Interviewer: What is the target?

Designer: It is an Activator of Hsp90 ATPase homolog 1-like protein from Chitinophaga, possibly just one domain of it. Everything said here about structures and binding comes from computed predictions, not measurements.

Interviewer: The target sequence is: MDRIRCYFTVNGVSKEVIFQKLPHQPRVLAEVDDVQLEFELVPEEGAHICGQAQSVTSALTDRLEKVIKQYFS

The starting antibody Fv, with heavy chain (HC) and light chain (LC) each numbered sequentially, is: VH: EVQLVESGGGLVQPGGSLRLSCAASGFTFRSSYIHWVRQAPGKGLEWVASIYRSGSYKYYADSVKGRFTISADTSKNTAYLQMNSLRAEDTAVYYCARPTRLSSSRLKLYWGQGTLVTVSS VL: DIQMTQSPSSLSASVGDRVTITCRASQSIEDYLAWYQQKPGKAPKLLIYSADTLQSGVPSRFSGSRSGTDFTLTISSLQPEDFATYYCQQTYEYPYTFGQGTKVEIK

Where is the site?

Designer: It spans target strand residues, including E40 and H48 to G51, and a helix-and-loop stretch from Q52 to E65. Initially, HC tyrosines cover the strands and reach A53 and Q54, the LC sits around T57 and S58, and HC R106 forms a salt bridge with target D62.

Interviewer: What does HC S31→N do, in CDR-H1?

Designer: Predicted binding stays about the same. Serine only grazes target E40, V42 and H48. Asparagine hydrogen-bonds to E40, but that brings no evident advantage, so the starting design stays.

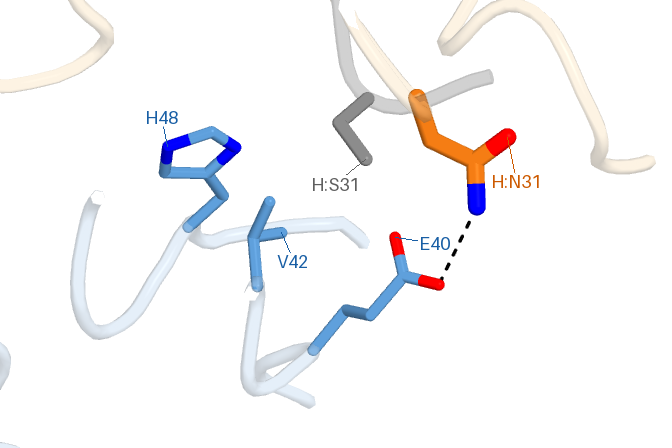
HC S31→N beside target E40, V42 and H48, with the old side chain gray, the new one orange and target residues blue. In every panel, a dashed line is a polar contact in that particular model; the text follows the consensus of the predictions, so the two can differ.

Interviewer: And HC S31→A?

Designer: This is expected neither to help nor to hurt, and is not kept. Alanine still brushes target E40 and V42, which suggests that the serine hydroxyl contributes little here.

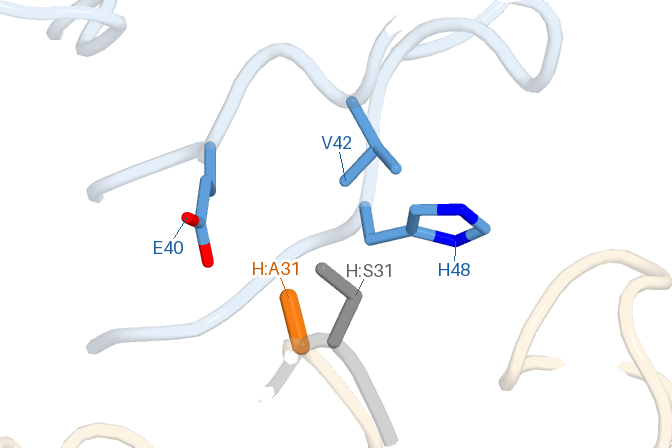
HC S31→A near target E40, V42 and H48.

Interviewer: How about HC L102→K in CDR-H3 with LC Y92→E in CDR-L3?

Designer: The pair is predicted to bind about as well, so neither is retained. Leucine has no consistent contact, and lysine only skims target E45 and H48. Glutamate preserves the tyrosine's contacts with target T57 and S58, adding hydrogen bonds to the S58 and A59 backbone. Elsewhere, HC R53 pairs with target E40 but approaches the like-charged R27, so gains and costs may cancel.

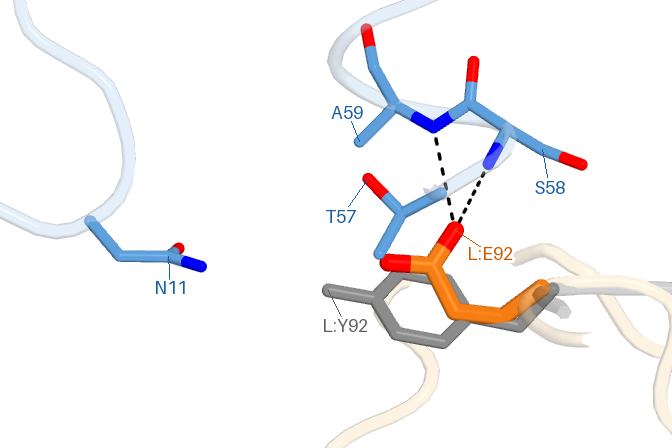
LC Y92→E with target N11, T57, S58 and A59.

Interviewer: What about HC S104→G in CDR-H3 together with LC Y32→F in CDR-L1?

Designer: That design is predicted to bind worse and is dropped. Position 104 trades a faint contact with target E65 for a backbone hydrogen bond to S58. Phenylalanine still lies against target S58 and A59 but, lacking a hydroxyl, loses D62. The binder repositions, with HC R101 and L102 gaining contacts and HC Y52 leaving target H48. Either change could be responsible.

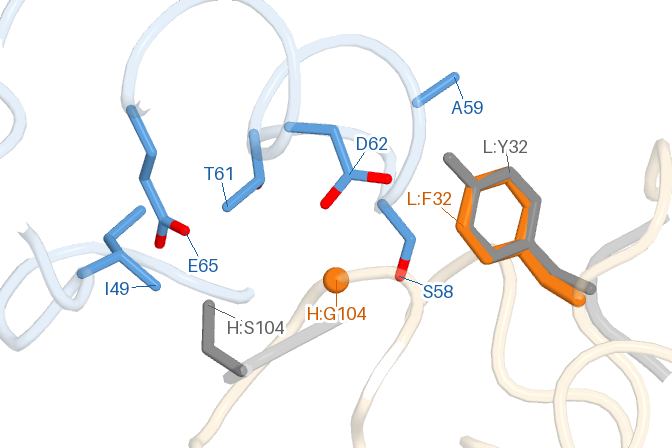
LC Y32→F and HC S104→G among target S58, A59, T61, D62 and E65.

Interviewer: What happens with HC Y33→A, in CDR-H1?

Designer: It is expected to hurt, so the tyrosine stays. Y33 hydrogen-bonds to the backbone of target I49, which alanine cannot reach. The binder moves, HC Y52 loses target E40 and H48, and LC Y94 loses A53. Y33 seems to hold its neighbours in place.

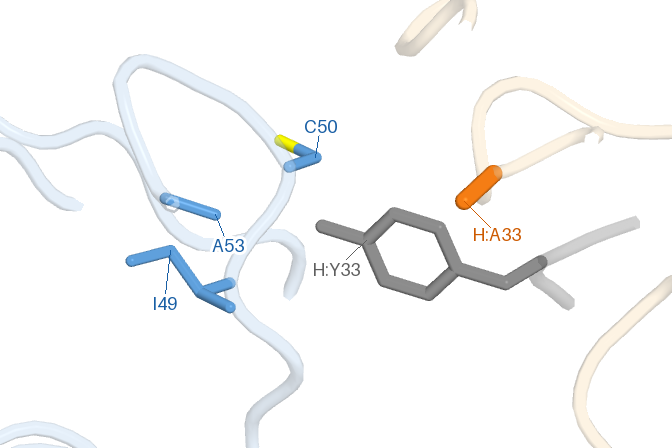
HC Y33→A facing target I49, C50 and A53.

Interviewer: And HC Y52→F, in CDR-H2?

Designer: Worse binding is predicted, and the change is set aside. Tyrosine hydrogen-bonds to target E40 and rests against H48 and C50. Phenylalanine touches E40 and C50 but loses that bond and the H48 contact. Although HC Y59 gains a bond to target Q54, the hydroxyl facing the carboxylate appears to matter more.

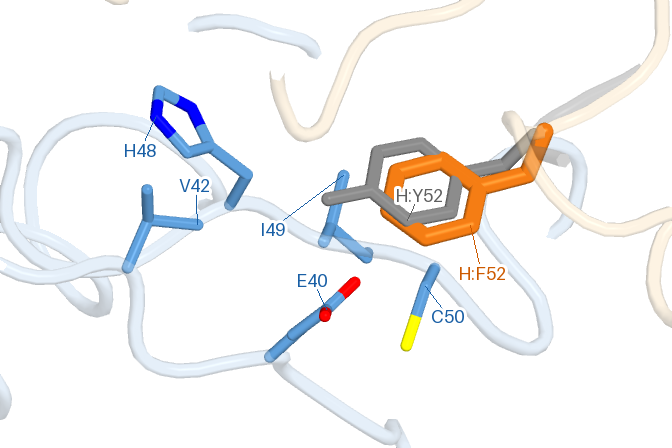
HC Y52→F alongside target E40, H48 and C50.

Interviewer: What does LC E93→L do, in CDR-L3?

Designer: It is expected to help, and this becomes the best design so far. Glutamate hardly reaches target T57, whereas leucine settles against it. A nonpolar side chain probably suits threonine's methyl group, without the cost of partly burying a charge.

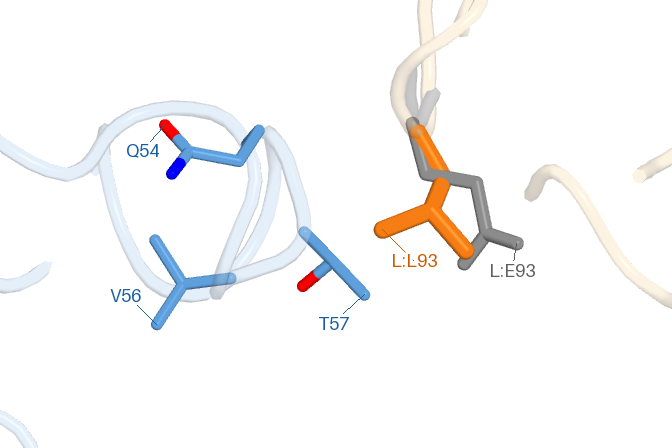
LC E93→L near target Q54, V56 and T57.

Interviewer: With that in place, how does HC Y59→L in CDR-H2 fare?

Designer: It is predicted to bind better and is carried forward too. Leucine keeps the contact with target Q54 but gives up tyrosine's hydrogen bonds to the backbone of C50, Q52 and A53. Neighbouring HC Y57 leaves target E38 and takes over the Q52 and A53 bonds, while HC R106 loses a salt bridge to E65. The smaller residue may let the loop fit more closely.

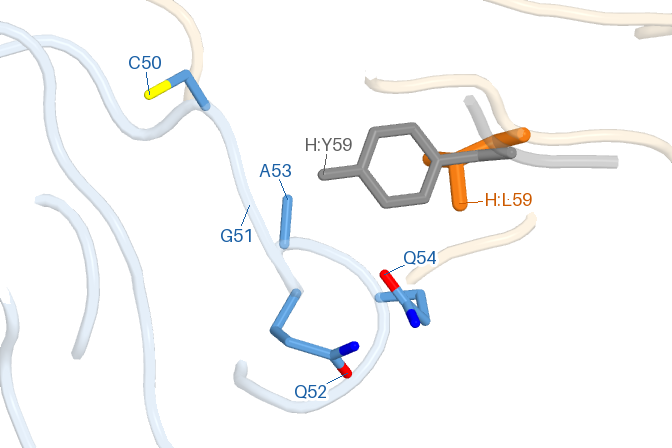
HC Y59→L beside target residues C50 to Q54.

Interviewer: And LC T91→S, in CDR-L3?

Designer: No real difference in binding is predicted, so threonine remains. Both residues hydrogen-bond to target S58 through their own backbone, which probably makes the methyl group dispensable. LC Y32 adds a bond to the S58 backbone, without evident benefit.

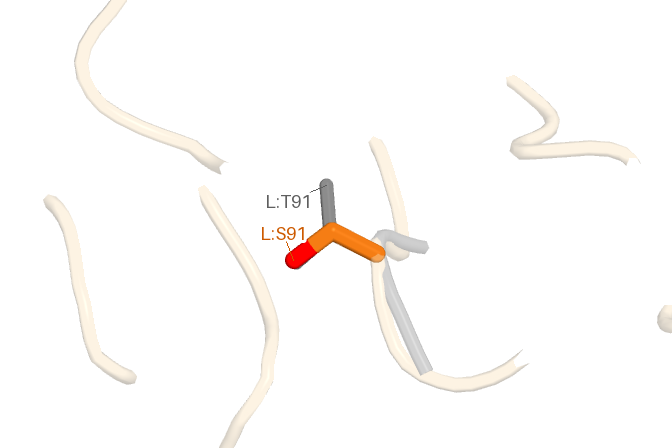
LC T91→S, with no target residue close enough to be drawn.

Interviewer: What if LC L93→E restores the original residue?

Designer: That is expected to hurt, and leucine is retained. The snug contact with target T57 fades and the binder sits differently, although HC R106 gains a hydrogen bond to S58. This supports the idea that T57 prefers a nonpolar neighbour.

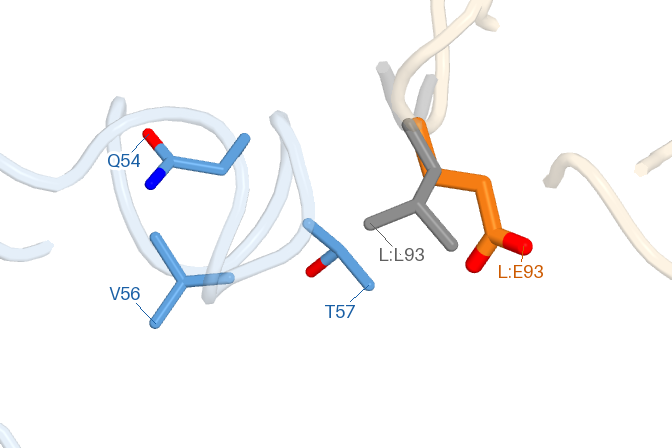
LC L93→E near target Q54, V56 and T57.

Interviewer: How about HC Y57→T, in CDR-H2?

Designer: It is predicted to bind much like the best design so far, which stays. Tyrosine lies along target C50 to A53 and hydrogen-bonds from Q52 to Q54, while threonine bonds only to the C50 backbone. Elsewhere, LC Y32 bonds to target S58, and HC R53 nears target R27. The contacts do not explain why so large a loss is tolerated.

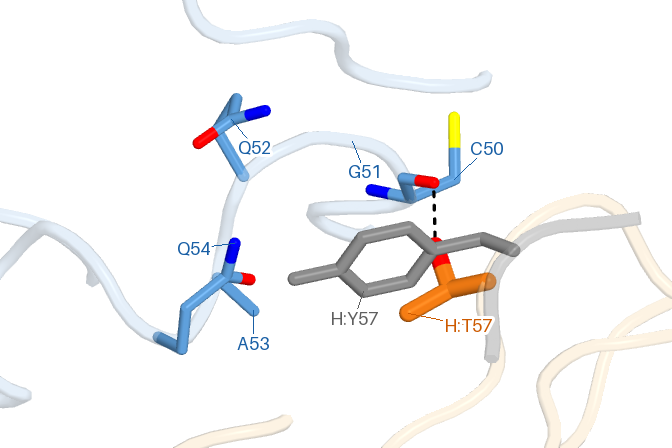
HC Y57→T along target residues C50 to Q54.

Interviewer: And HC S104→R, in CDR-H3?

Designer: The expected effect is neutral, and serine stays. It brushes target E65, but arginine finds no lasting partner, though HC R106 gains contact with T61. Being near an acidic patch does not guarantee a salt bridge.

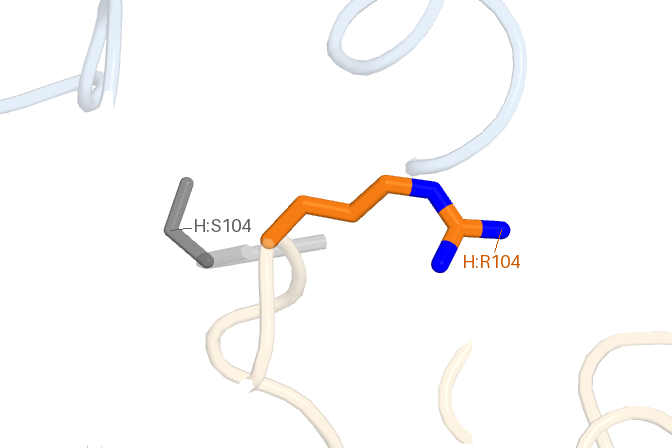
HC S104→R, with the old binder laid onto the new pose and no target residue close enough to be drawn.

Interviewer: What about HC Y52→N combined with LC Y32→W?

Designer: This design is predicted to bind far worse and is discarded. Asparagine touches only target C50, losing tyrosine's hydrogen bonds to E40 and H48. Tryptophan covers target S58 and A59 but loses D62. HC Y33 and Y57 also lose bonds to the backbone of target I49 and A53, respectively. Both parts of the site are disturbed, and the blame cannot be divided between the changes.

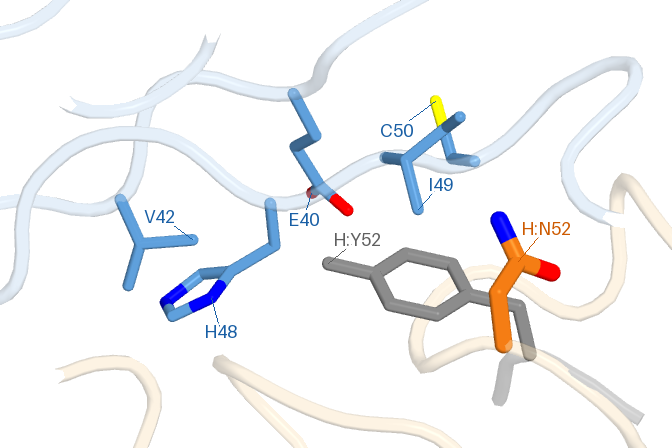
HC Y52→N with target E40, H48 and C50.

Interviewer: How does HC P99→E in CDR-H3 do with LC Y92→E?

Designer: Together they are expected to hurt, so neither is kept. Neither residue at 99 makes lasting target contact. Glutamate at 92 again preserves the old contacts and adds bonds to the backbone of target S58 and A59, and HC R101 pairs with target D62. These gains do not explain the outcome. Losing proline might loosen the loop, or the added negative charge might suit this acidic site poorly.

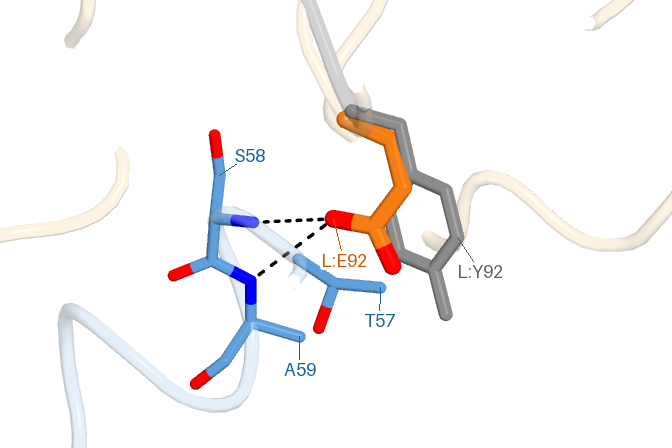
LC Y92→E beside target T57, S58 and A59.

Interviewer: And HC L102→H with HC L107→R, both in CDR-H3?

Designer: The pair is predicted to bind better and is kept. L102 by now rests against target E45 and H48. Histidine keeps the H48 contact and hydrogen-bonds to E65 and the A47 backbone. L107 has no consistent contact, and arginine only grazes target D62. HC R106 meanwhile regains its salt bridge to E65 and lies against S58 and T61. Polar and basic groups plausibly suit this acidic patch, but neither change can be credited alone.

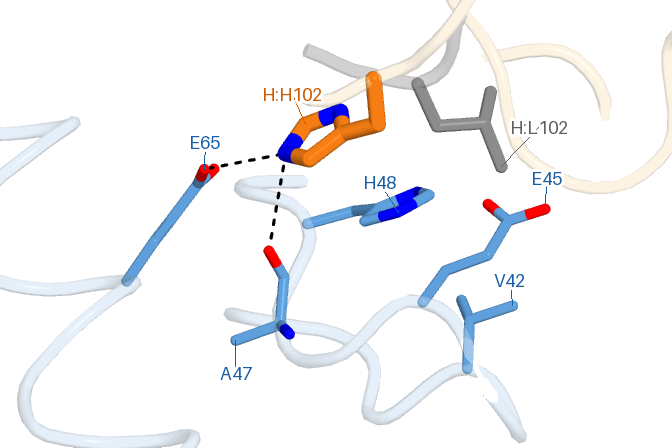
HC L102→H among target E45, A47, H48 and E65.

Interviewer: Which design is best overall?

Designer: The one combining LC E93→L with HC Y59→L, L102→H and L107→R, which is predicted to bind far better than the start.

Its sequence is: VH: EVQLVESGGGLVQPGGSLRLSCAASGFTFRSSYIHWVRQAPGKGLEWVASIYRSGSYKLYADSVKGRFTISADTSKNTAYLQMNSLRAEDTAVYYCARPTRHSSSRRKLYWGQGTLVTVSS VL: DIQMTQSPSSLSASVGDRVTITCRASQSIEDYLAWYQQKPGKAPKLLIYSADTLQSGVPSRFSGSRSGTDFTLTISSLQPEDFATYYCQQTYLYPYTFGQGTKVEIK

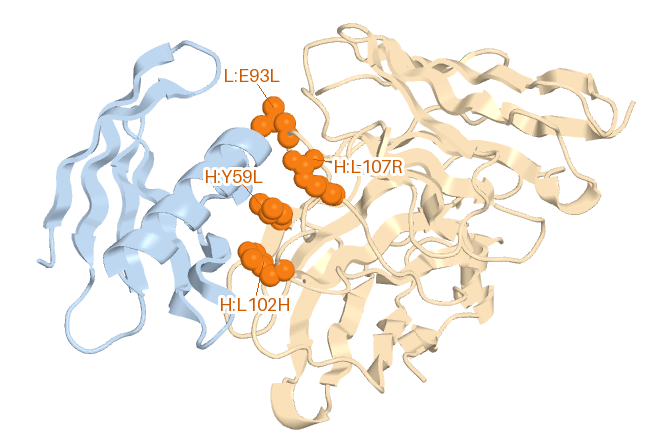
The whole final complex, with the target pale blue, the binder pale orange and side chains that differ from the start as orange spheres.

Interviewer: So what does this target want from a binder?

Designer: The predictions favor tyrosines at HC 33 and 52, reaching the target's I49 backbone and its E40 and H48. They favor leucine at LC 93 against target T57 and at HC 59 against Q54. Around target D62 and E65, the best design offers hydrogen-bond donors and positive charge through HC H102, HC R106 and LC Y32, with HC R107 nearby, though their individual worth is unresolved. LC 91 and 92 hold target S58 through their backbone, and HC 31, 57 and 104 tolerate the single changes tried.

The predictions argue against shrinking HC Y33, removing the HC Y52 hydroxyl or placing glutamate at LC 93. Replacing LC Y32 or HC P99 also looks risky, although that evidence comes only from paired changes.